Researcher: The target is a DUF167 domain-containing protein from a Desulfurococcaceae archaeon.

Target sequence: MPLSELRESILRAIRKNLSETGEGVTLIVRVETGSNESYLTIEGDELVFKTRETSESKLNAVLVGFLSRELRIPSSRIDVVYGHRSHIKRLLVRDVGIEDLEGRLLRAIKLI

Starting minibinder: SREFEEWAAIAEKLVENPNISYEEAKEILKELEEELKNTTNPEERKVLEELIRLFKAKVEELKKQQ

Modeller: All structures and effects discussed here are computed predictions, unverified by measurement.

Researcher: What does L to A at binder position 32 do?

Modeller: It is predicted to diminish binding sharply. L32, in the second helix, only grazes target L3, and alanine makes no stable target contact. Binder W7 also loses target S4 and binder A11 loses target L3, although binder E27 reaches target M1. The leucine may support the packing that positions its neighbours.

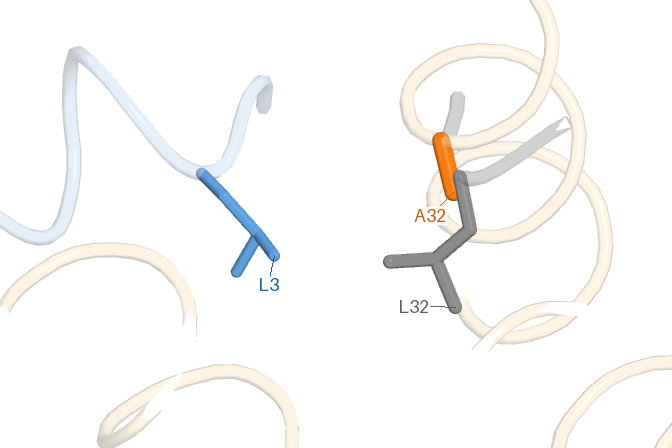
L to A at position 32 beside target L3, with the old side chain gray, the new one orange and target residues blue. Dashes in these pictures mark polar contacts in a single prediction; a bond that most other predictions lack is treated as absent in the text.

Researcher: And A to G at position 11, in the first helix?

Modeller: That is predicted to be deleterious. Alanine's methyl group rests against target L3, which glycine scarcely reaches. A new contact between binder L14 and target L6 does not compensate. Glycine probably costs both hydrophobic packing and helix stability.

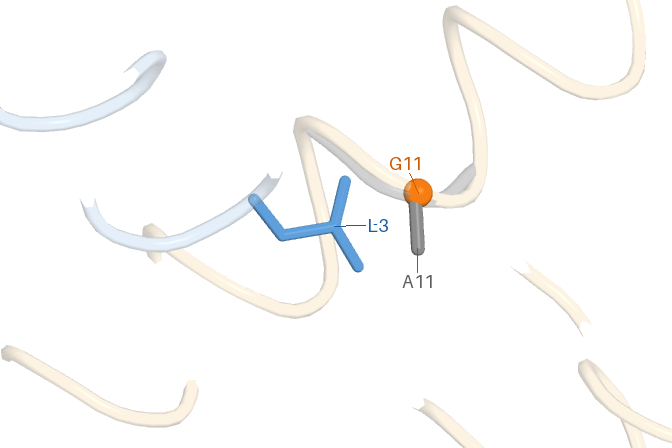
A to G at position 11, with target L3.

Researcher: How about W to Y at position 7?

Modeller: The modelled interface deteriorates. From the first helix, tryptophan covers target L3 and S4, whereas tyrosine keeps only L3, and binder A11 loses its own contact with that leucine. The broader ring seems to suit this surface better.

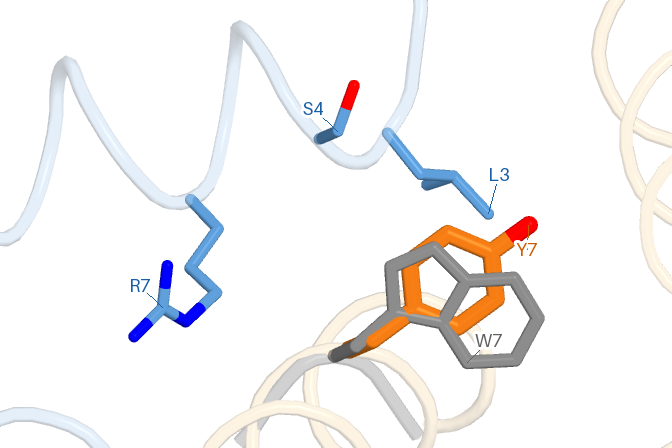
W to Y at position 7, with target L3, S4 and R7.

Researcher: What about E to D at position 6?

Modeller: It is predicted to be neutral. Like glutamate, aspartate at this first-helix site lies against target R7 and L106 and forms a salt bridge with R7. It adds a bridge to target R107, while binder K13 stops packing against that arginine, so the changes may cancel. The starting design remains the current lead.

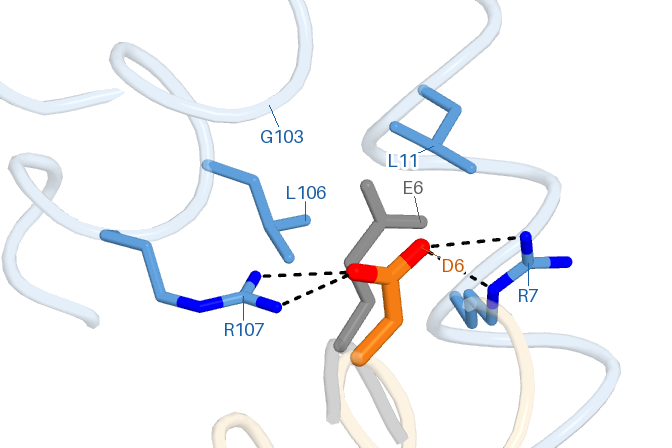
E to D at position 6, with target R7, L11, G103, L106 and R107.

Researcher: In the second helix, what follows from E to I at position 27?

Modeller: This substitution is predicted to impair binding. Glutamate brushes target M1, isoleucine has no lasting target contact, and binder L14 picks up target L6. These small shifts do not really explain the result.

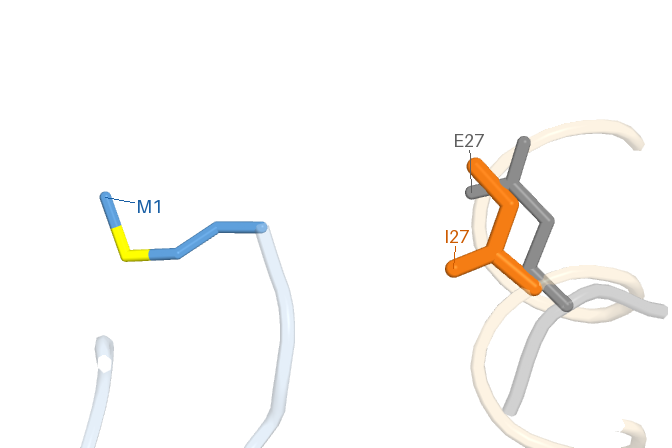
E to I at position 27, with target M1.

Researcher: And E to K at position 3?

Modeller: The mutant is predicted to diminish binding. Both first-helix side chains lie against target R7, but lysine puts a positive charge beside the arginine, and repulsion is a likely cause. Binder R2 also loses its hydrogen bond to the backbone of target E99, and binder K13 its packing against target R107, though binder L14 gains target L6.

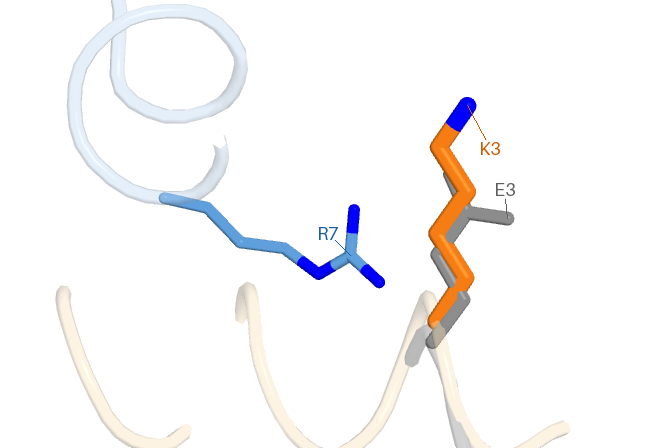
E to K at position 3, with target R7.

Researcher: What does E to N at position 6 give?

Modeller: It is predicted to be strongly deleterious. Glutamate meets target R7 and L106, but with asparagine the binder has no reliable placement, so its contacts cannot be read. Since the similarly sized aspartate is tolerated, asparagine may offer neither a salt bridge nor enough nonpolar surface to replace one.

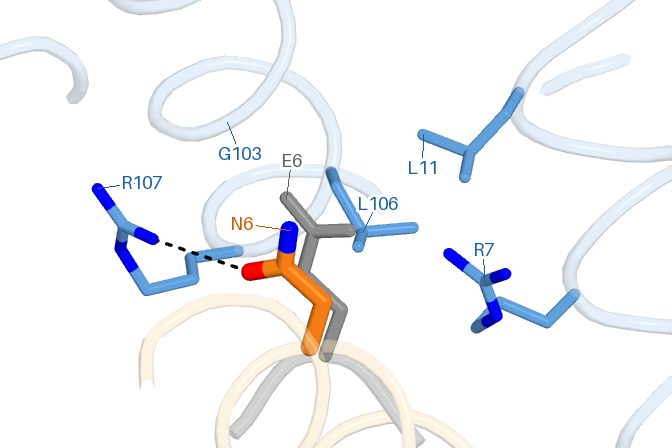
E to N at position 6, with target R7, L11, G103, L106 and R107.

Researcher: How does E to D at position 31 fare?

Modeller: The modelled interface deteriorates severely. E31, in the second helix, packs against target P2 and L3 and hydrogen-bonds to the L3 backbone. With aspartate, the arrangement of the complex becomes uncertain. The charge is unchanged, so the shorter side chain may simply fail to reach that backbone.

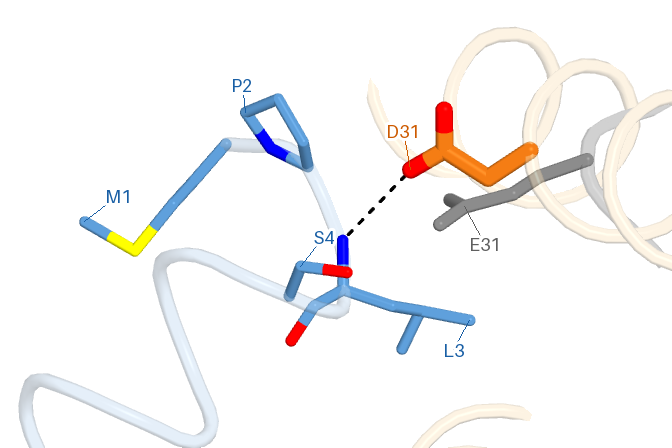
E to D at position 31, with target M1, P2, L3 and S4.

Researcher: And E to I at position 31?

Modeller: That too is predicted to impair binding greatly, again without a dependable binding mode. Isoleucine's side chain cannot make glutamate's hydrogen bond to target L3. Together, the two mutants suggest that this site needs both reach and a hydrogen-bond acceptor.

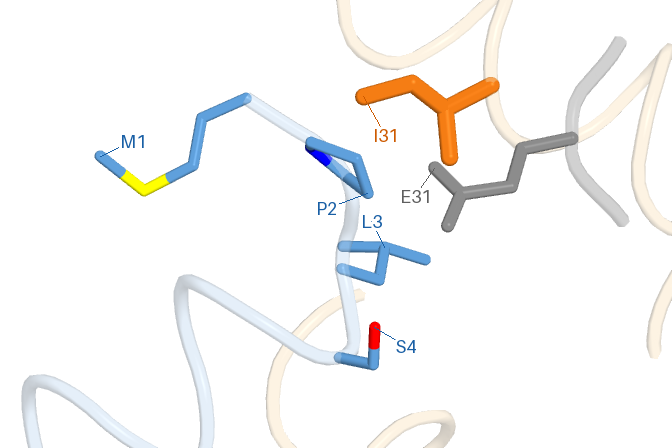
E to I at position 31, with target M1, P2, L3 and S4.

Researcher: What about L to Q at position 32?

Modeller: It is predicted to be highly deleterious. Leucine has only marginal contact with target L3, yet glutamine leaves the docking unresolved. With both a small and a polar replacement faring poorly, I infer that hydrophobic bulk here supports the binder's fold. The starting design is still the current lead.

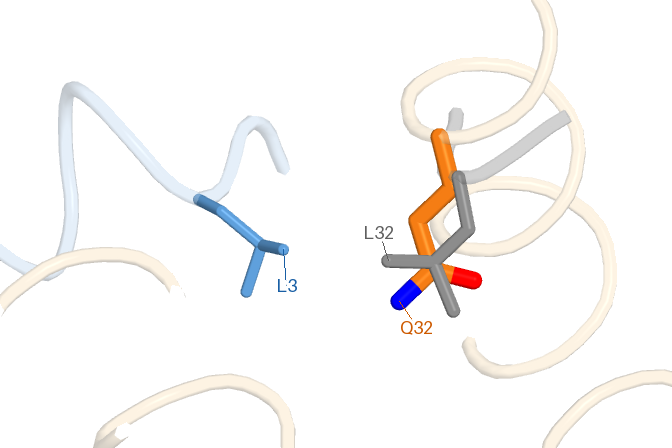
L to Q at position 32, with target L3.

Researcher: What happens with A to I at position 9?

Modeller: This is predicted to boost binding, and the mutant becomes the current lead. Alanine, in the first helix, hardly reaches target L106 and R107. Isoleucine packs against both, plausibly covering the leucine and the arginine's nonpolar stem. Binder K13 gains target I109, and binder R2 forms a salt bridge with target E102. On the other hand, binder E6 now sits near the like charge of E102, and binder W7 loses target S4.

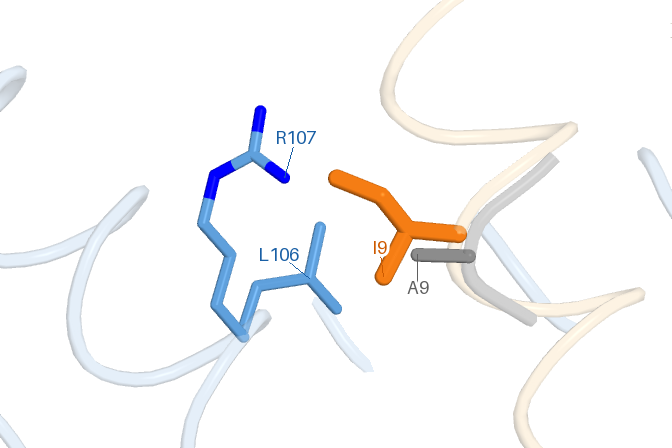
A to I at position 9, with target L106 and R107.

Researcher: And I to V at binder position 10?

Modeller: The modelled interface improves, so V10 joins I9 in the current lead. The first-helix isoleucine touches target L6, R7, I10 and L106. Valine keeps all but L106, and binder R2 loses its bridge to target E102. Lost contacts do not explain a gain, though a smaller residue might seat more easily beside binder I9.

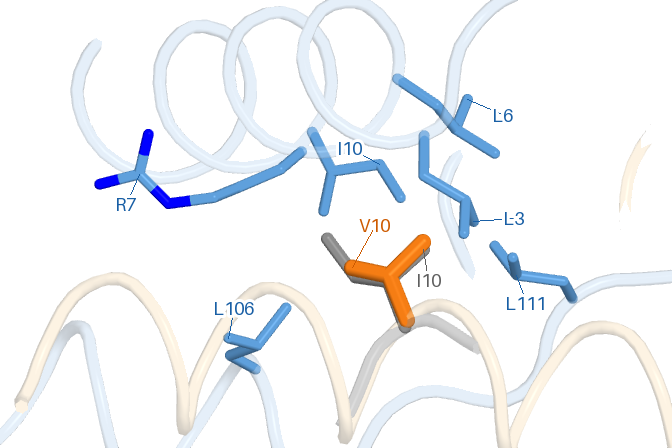
I to V at position 10, with target L3, L6, R7, I10, L106 and L111.

Researcher: What does E to R at position 24 do?

Modeller: It is predicted to be beneficial and is carried into the current lead. Glutamate at this second-helix site has no persistent target contact. Arginine lies against target M1 and hydrogen-bonds to its backbone, so its length and donor groups probably extend the interface to the start of the target chain.

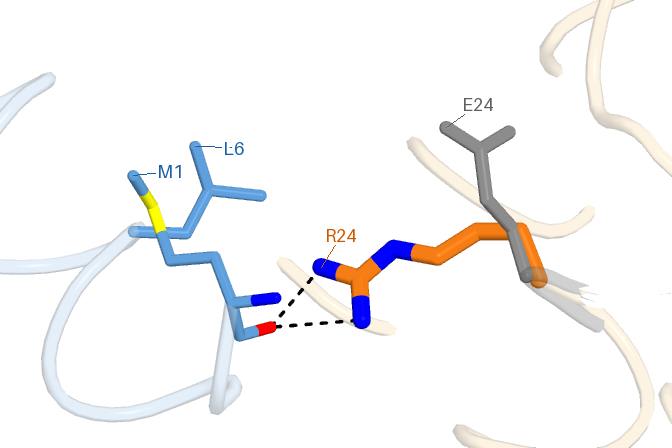
E to R at position 24, with target M1 and L6.

Researcher: How about A to F at position 11?

Modeller: That is predicted to diminish binding markedly. Phenylalanine still meets target L3, as alanine does, and binder W7 gains target R7. However, in the binder's loop, N17 loses target L111 and P18 loses target I112. The bulky ring may lever the loop away. Taken with glycine, this points to a space that suits a methyl group.

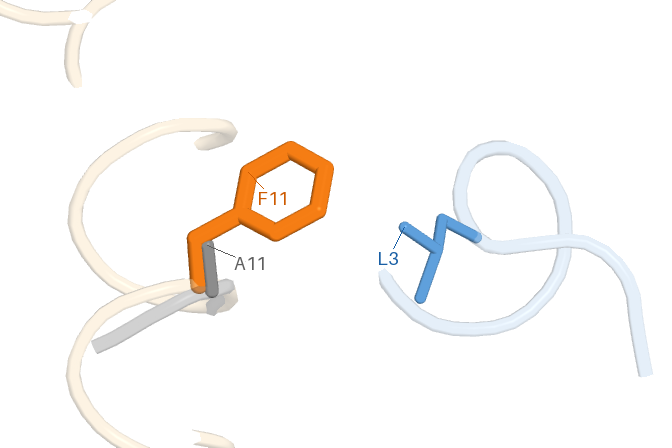
A to F at position 11, with target L3.

Researcher: And E to F at position 6?

Modeller: The substitution is predicted to be neutral, so the current lead keeps E6. Phenylalanine gives up the salt bridge to target R7 but removes the like charge near target E102, and packs against target R7, L11, G103 and L106. Binder R2 regains its bridge to E102 while approaching the positive target R15. Binder E3 trades packing on R7 for a backbone hydrogen bond, and binder P18 loses target I112. Broad nonpolar contact can apparently stand in for the charge pair, which asparagine presumably cannot supply.

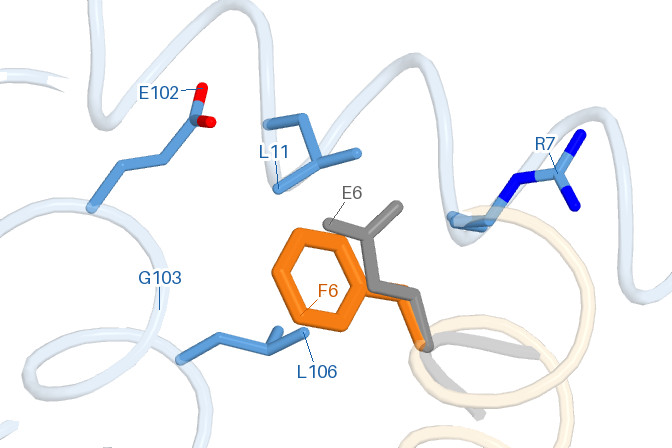
E to F at position 6, with target R7, L11, E102, G103 and L106.

Researcher: What about N to G at position 17?

Modeller: It is predicted to impair binding and is not kept. From the binder's loop, asparagine rests against target L111 and I112, while glycine only skims L111. Removing the side chain probably leaves this hydrophobic tail less covered.

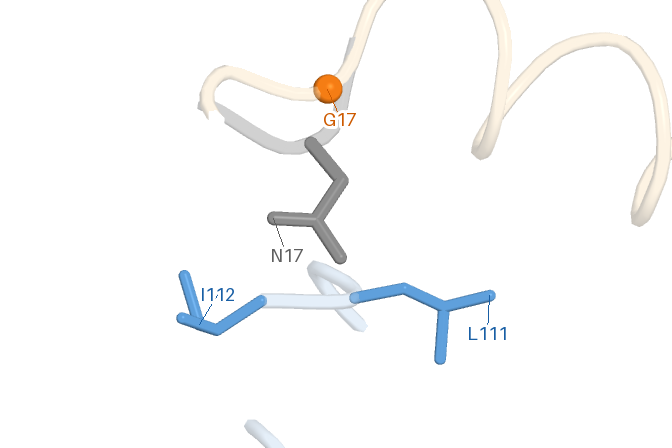
N to G at position 17, with target L111 and I112.

Researcher: Which design is best overall?

Modeller: The one combining A to I at position 9, I to V at position 10 and E to R at position 24. It is predicted to improve binding greatly over the start, with a confidently modelled interface.

Final sequence: SREFEEWAIVAEKLVENPNISYERAKEILKELEEELKNTTNPEERKVLEELIRLFKAKVEELKKQQ

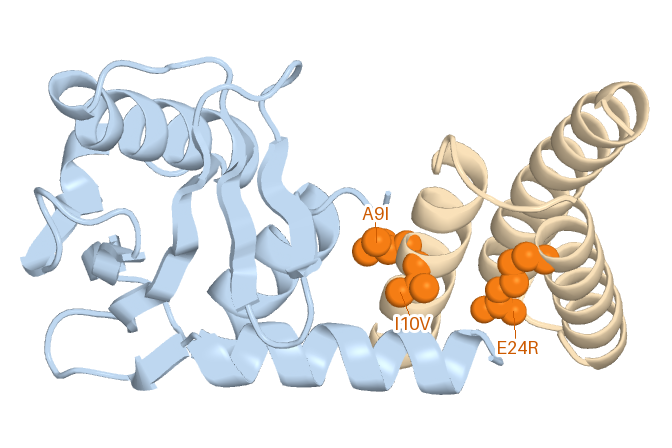
The whole final complex, with the target pale blue, the binder pale orange and side chains that differ from the start as orange spheres.

Researcher: So what does this target want from a binder?

Modeller: The predictions favor close-fitting hydrophobic cover, framed by hydrogen bonds to the target backbone. Around target L3, that means the binder's broad W7, small A11 and long acidic E31, with R24 reaching target M1. Binder V10 fits against target L6, R7 and I10, and binder I9 covers target L106 and R107. Binder K13, unvaried here, bonds to the backbone of target L106, R107 and I109, while binder N17 and P18 cover the target's tail. Near target R7, binder position 6 accepts an acid or phenylalanine.

On the binder, the predictions favor keeping L32 and E27 despite their scant target contact. They argue against lysine at 3, asparagine at 6, tyrosine at 7, glycine at 11 or 17, a bulky ring at 11, and a shorter or nonpolar residue at 31.